# Mutating an antibody Fv against a phage connector protein

The target was the phage gp6-like head-tail connector protein.

Target sequence: MYITLEQAKKHLLVDEDFRADDMYILDLIAVAEDSVSKHLDIALDELEVGGTLPPAIIHAMLLMIGNLYANREPVSYGTVVKIPYSYEYLIGLYRKYTIK

Starting Fv, with its heavy (H:) and light (L:) chains each numbered sequentially: VH: DVQLQESGPSLVKPSQTLSLTCSVTGDSISSDDWSWIRKFPGNRLEYMGYVDYSGKAEYNPSLKSRISITRDTSKNQYYLDLNSVTTEDTATYYCANRYGDYWGQGTLVTVSA VL: DIVLTQSPATLSVTPGNSVSLSCRASQSISYGLHWYQQKSHESPRLLIKYADMPESGIPSRFRGRGRGTRFRLSINSVETEDFGMYFCQQIKGSIYTFGGGTKLEIK

All structures and binding outcomes here are a prediction model's plausible guesses, not measurements.

## L:Y31I

L:Tyr31 in CDR-L1 lay against target Met1, Ala30 and Glu33, hydrogen bonding to the glutamate. With isoleucine there, predicted binding was far weaker. The model could not place the mutant confidently, perhaps because isoleucine lacks tyrosine's reach and hydroxyl.

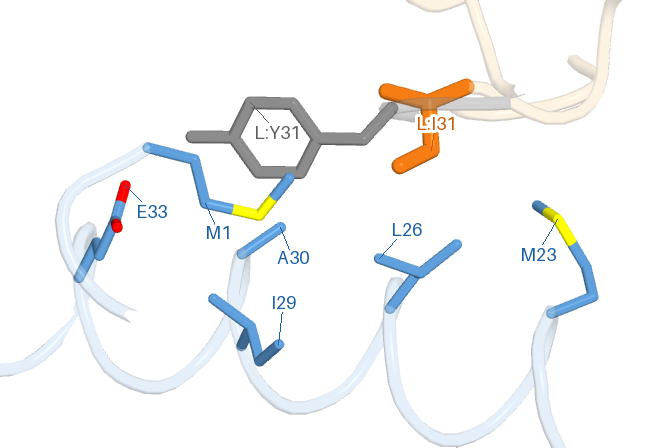
L:Y31I, with the old side chain gray, the new one orange and target residues, including Met1, Ala30 and Glu33, blue. Only one of the repeated predictions is pictured each time, with dashes for its possible hydrogen bonds; the description keeps to bonds found in a majority of the models.

## L:D52Y

In CDR-L2, L:Asp52 touched target Met1 and hydrogen bonded to its backbone. The tyrosine mutant underperformed the starting design in silico. It still touched Met1 but lost the bond, and neighboring L:Met53 traded target Met1 and Thr4 for Leu5. The bulky ring may have disturbed the loop's fit.

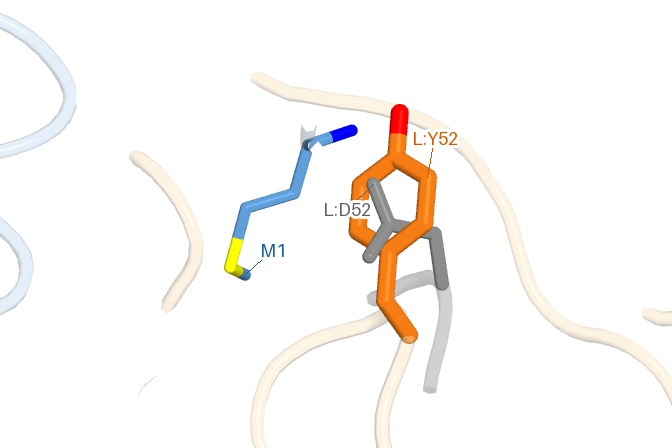
L:D52Y beside target Met1.

## L:M53I

Next door, L:Met53 rested on Met1 and Thr4 in the target's N-terminal loop. Isoleucine made binding less likely, by the model. Only the Met1 contact survived at this position, and L:Lys92 lost touch with target Met23. A shorter, branched side chain probably could not reach Thr4.

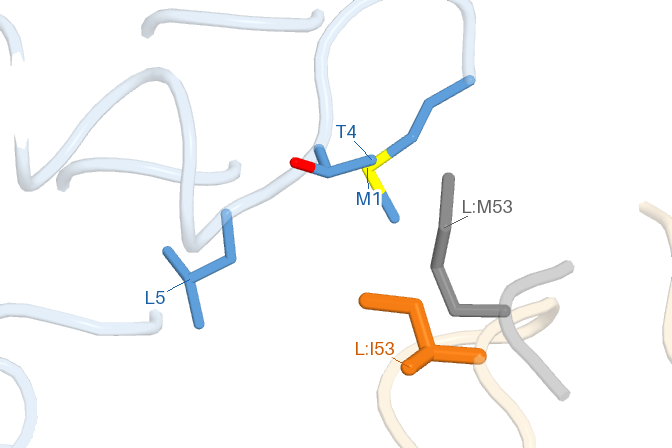
L:M53I with target Met1, Thr4 and Leu5.

## L:Y50R

Arginine replaced L:Tyr50, a CDR-L2 residue covering target Met1, Leu5 and Leu26. Predicted binding became much weaker, and no reliable complex emerged. That greasy patch likely suits an aromatic ring better than a charge that needs water or a partner.

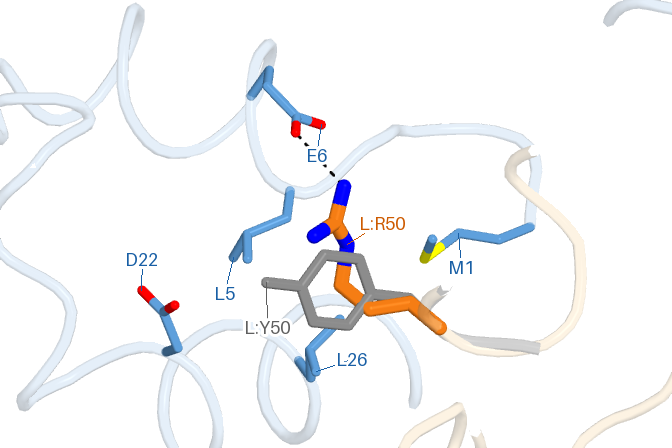
L:Y50R near target Met1, Leu5 and Leu26.

## L:Y31I + L:D52F

This pair removed the hydrogen-bonding groups that L:Tyr31 offered target Glu33 and L:Asp52 offered the Met1 backbone. The mutant fell far behind in silico, with its placement uncertain. L:Y31I had done likewise alone, so the phenylalanine's effect remained unknown.

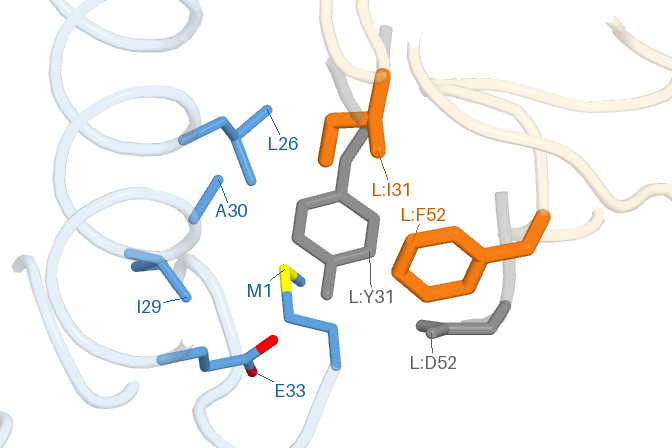
L:Y31I + L:D52F with target Met1, Ala30 and Glu33.

## H:Y99L + L:Y31F

H:Tyr99 in CDR-H3, which leaned on target Arg19, became leucine, while L:Tyr31 lost the hydroxyl it presented to target Glu33. The model judged binding far less likely and gave no trustworthy arrangement. The missing hydroxyl may have mattered, but either mutation could have been responsible.

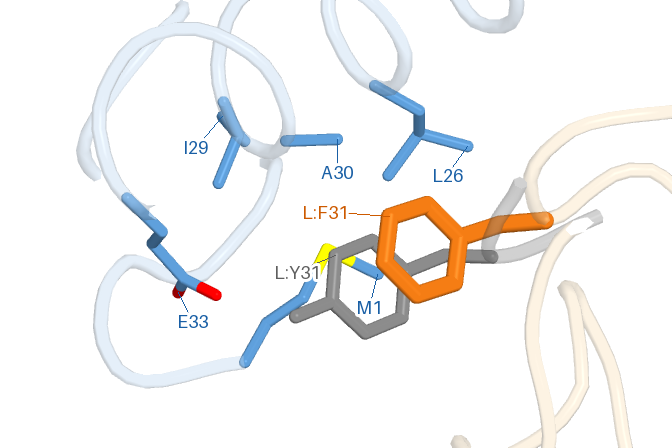
L:Y31F near target Met1, Ala30 and Glu33.

## L:D52N + L:K92I

Both mutations erased a charge: L:Asp52 sat at target Met1, while L:Lys92 in CDR-L3 touched target Met23 and formed a salt bridge with Asp27. Predicted binding was much weaker, and the complex was too uncertain to interpret. Isoleucine cannot form that bridge, a plausible cost that could not be separated from the asparagine's effect.

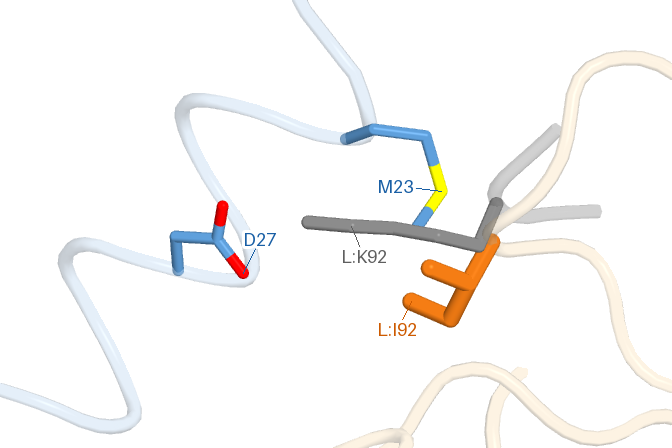
L:K92I with target Met23 and Asp27.

## H:Y99E + L:I91L

Glutamate replaced H:Tyr99 against target Arg19, and leucine replaced CDR-L3's L:Ile91 against target Met23. The pair underperformed in silico. H:Glu99 formed a salt bridge with Arg19, but H:Asp101 lost its own, and the new acid sat near target Asp22. L:Leu91 only grazed Met23. Charge repulsion, looser packing or both could explain the result.

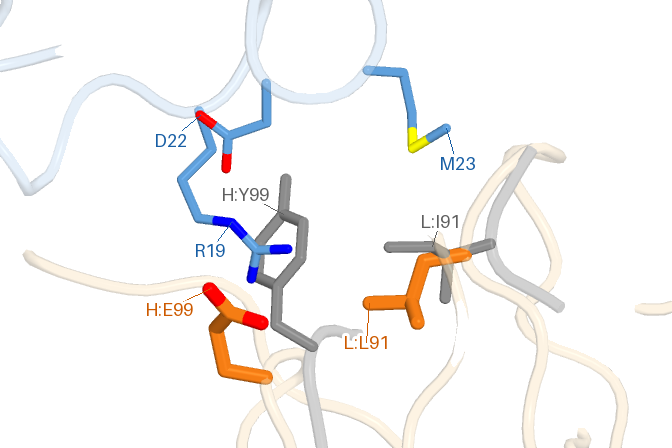
H:Y99E + L:I91L with target Arg19, Asp22 and Met23.

## H:D101Y

H:Asp101 in CDR-H3 formed a salt bridge with target Arg19. Changing it to tyrosine weakened predicted binding. The ring lay against Arg19, but packing apparently could not make up for the lost charge pairing.

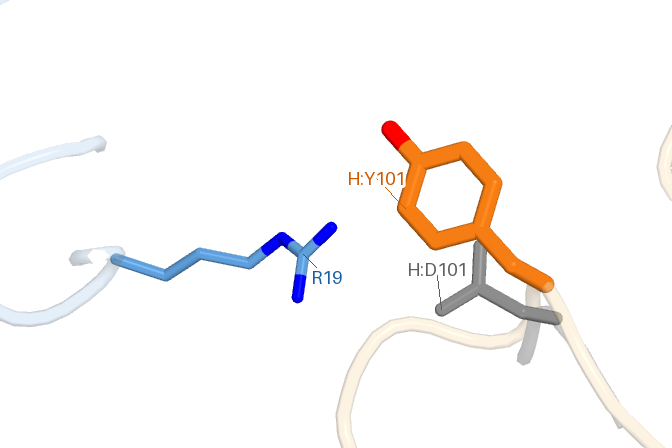
H:D101Y beside target Arg19.

## H:D101E + L:S30T

Each side chain grew by a carbon: H:Asp101, paired with target Arg19, and CDR-L1's L:Ser30, hydrogen bonded to target Asp27. This mutant outperformed the starting design in silico and became the incumbent, the basis for further mutations.

Both polar interactions survived, and L:Thr30 added a contact with target Ala30. Threonine's methyl group may have filled space against the helix, or glutamate's reach may have eased the salt bridge. Neither was tested alone.

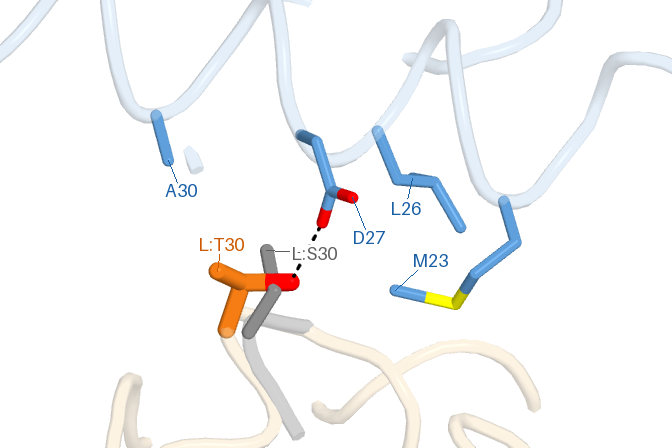
L:S30T near target Asp27 and Ala30.

## L:M53E

In the incumbent, L:Met53 touched only target Met1. With glutamate, predicted binding was stronger, and the mutation was kept. L:Glu53 contacted target Met1 and Thr4 and hydrogen bonded to the Leu5 backbone. It seemingly preserved the reach that isoleucine lacked while adding an acceptor for a backbone NH.

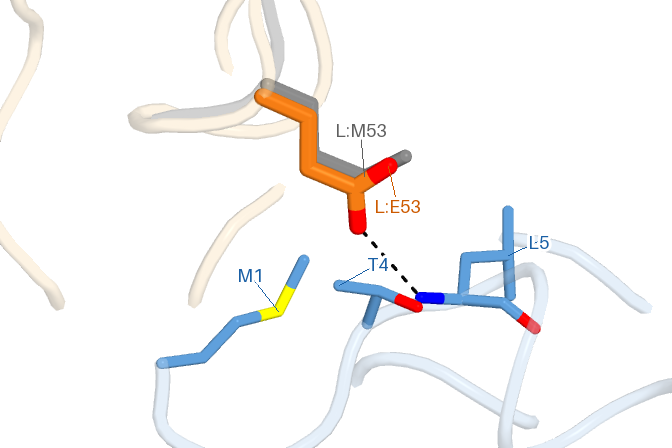
L:M53E with target Met1, Thr4 and Leu5.

## H:Y99R + L:Y31H

Arginine replaced H:Tyr99 beside target Arg19, and histidine replaced L:Tyr31, which now touched target Leu26 as well as Met1, Ala30 and Glu33. By the model, this mutant was far less likely to bind than the incumbent. No dependable structure resulted. Repulsion between the arginines and the smaller ring at position 31 were both possible causes.

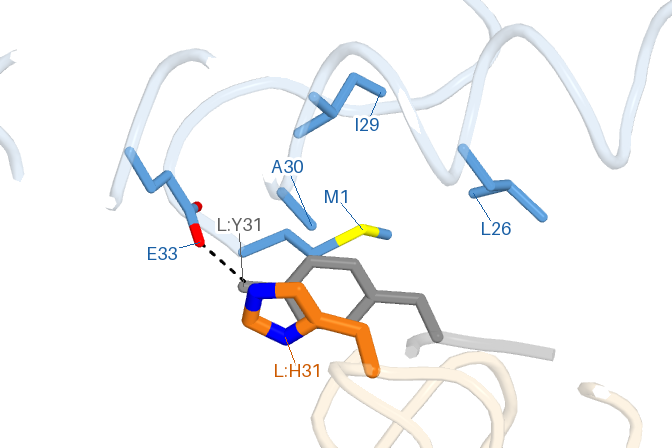
L:Y31H near target Met1, Leu26, Ala30 and Glu33.

## L:D52Y + L:E53M

L:Asp52 and L:Glu53, hydrogen bonded to the target backbone at Met1 and Leu5 respectively, became tyrosine and the original methionine. The mutant underperformed the incumbent in silico. This time L:Tyr52 kept the Met1 bond, whereas L:Met53 merely touched Leu5, giving up that hydrogen bond and the Met1 and Thr4 contacts. Each residue had already fared worse in a single comparison, so both may have contributed.

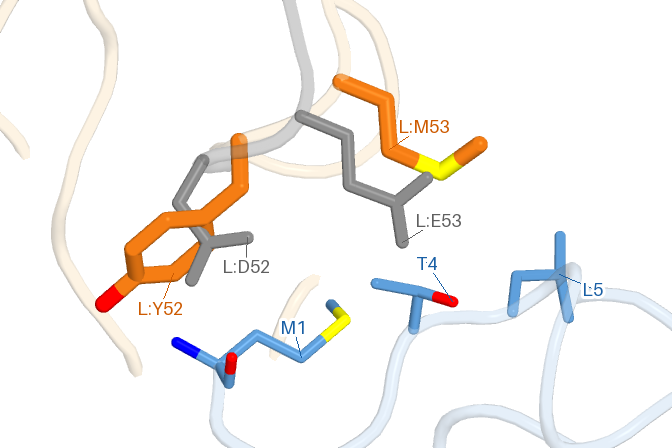
L:D52Y + L:E53M with target Met1, Thr4 and Leu5.

## H:E101I

H:Glu101 carried the salt bridge to target Arg19. Isoleucine left predicted binding far weaker and scarcely reached the arginine. Together with the tyrosine result, this suggested that the position needs a negative charge.

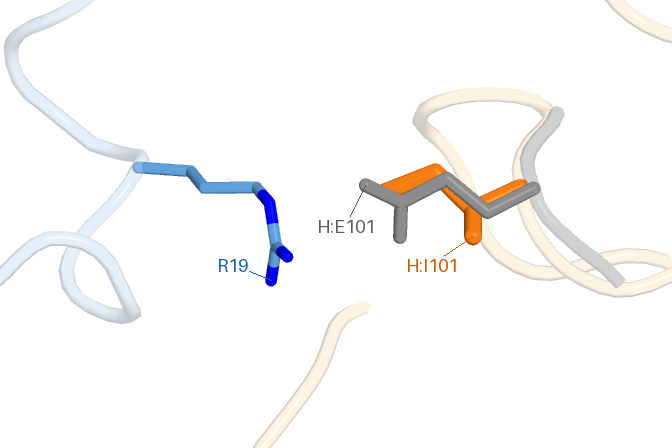
H:E101I beside target Arg19.

## L:Y31H

Histidine was now tried alone at L:Tyr31, which spanned target Met1, Leu26 and Ala30 and hydrogen bonded to Glu33. Binding became much less likely, by the model, which could not settle on a convincing complex. The mutation was therefore damaging without H:Y99R. Although aromatic and polar, histidine is probably too short to do tyrosine's job here.

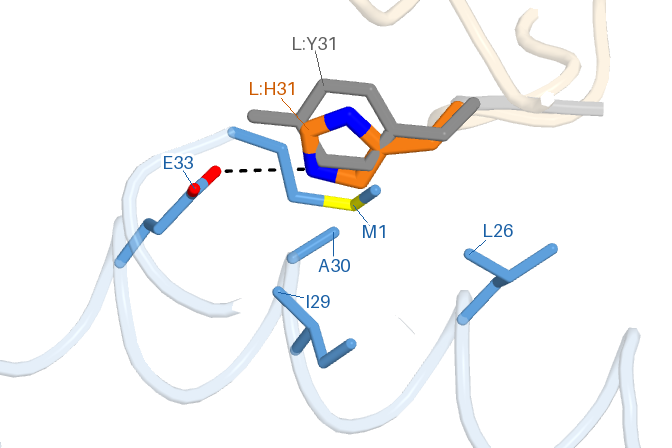
L:Y31H with target Met1, Leu26, Ala30 and Glu33.

## L:K92R

L:Lys92 lay along target Met23 and paired with Asp27. The arginine mutant outperformed the incumbent in silico and replaced it. L:Arg92 kept the same partners, while L:Ile91 lost its contact with Met23. The contacts did not explain the gain, though arginine's broad guanidinium group may pair better with aspartate.

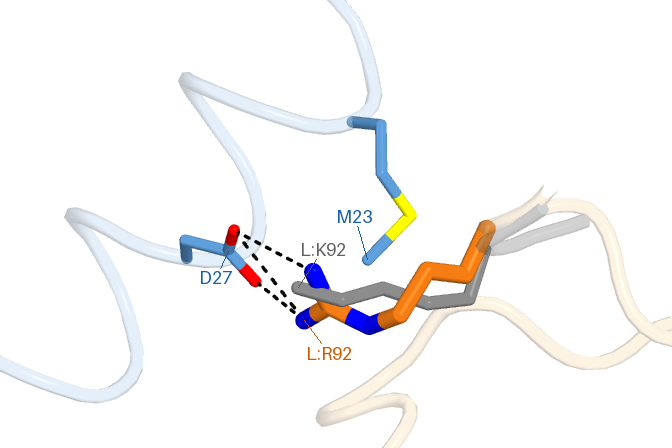
L:K92R with target Met23 and Asp27.

## What this target wants from a binder

The best design carried H:D101E + L:S30T + L:M53E + L:K92R. Its predicted binding was far stronger than the starting design's, and its interface was modelled with confidence.

Its sequence: VH: DVQLQESGPSLVKPSQTLSLTCSVTGDSISSDDWSWIRKFPGNRLEYMGYVDYSGKAEYNPSLKSRISITRDTSKNQYYLDLNSVTTEDTATYYCANRYGEYWGQGTLVTVSA VL: DIVLTQSPATLSVTPGNSVSLSCRASQSITYGLHWYQQKSHESPRLLIKYADEPESGIPSRFRGRGRGTRFRLSINSVETEDFGMYFCQQIRGSIYTFGGGTKLEIK

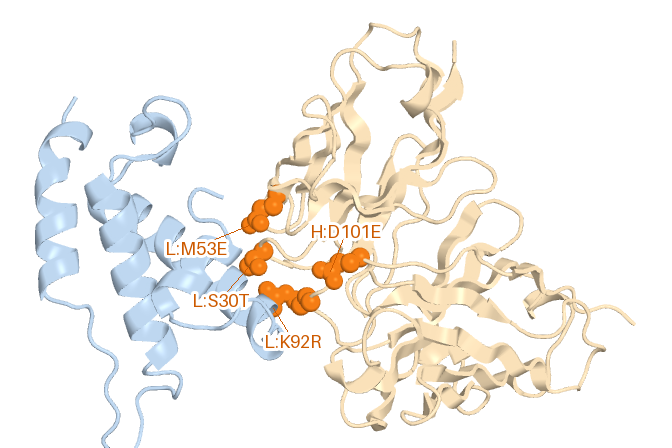
The whole final complex, with the target pale blue, the binder pale orange and the mutated side chains as orange spheres.

The predictions favored tyrosines at L:31 and L:50, over the hydrophobic surface around target Leu5, Leu26 and Ala30, with L:Tyr31 also hydrogen bonding to Glu33. Charged residues on the target's helical surface were best met by opposite charges: an acid at H:101 for Arg19 and arginine at L:92 for Asp27. Framework residue L:Arg67 formed salt bridges with target Glu33 and Asp34, but was never varied.

At the target's N-terminus, the model preferred L:Asp52 and L:Glu53, both hydrogen bonded to backbone. Small, polar L:Thr30 fitted beside target Asp27 and Ala30, and H:Tyr99 stayed against Arg19, although neither position was tested alone.

The predictions argued against shrinking L:Tyr31, putting arginine at L:50, placing a bulky ring at L:52 or a short branched residue at L:53, and removing the charge at H:101. They favored side chains of similar size that preserved the existing polar interactions.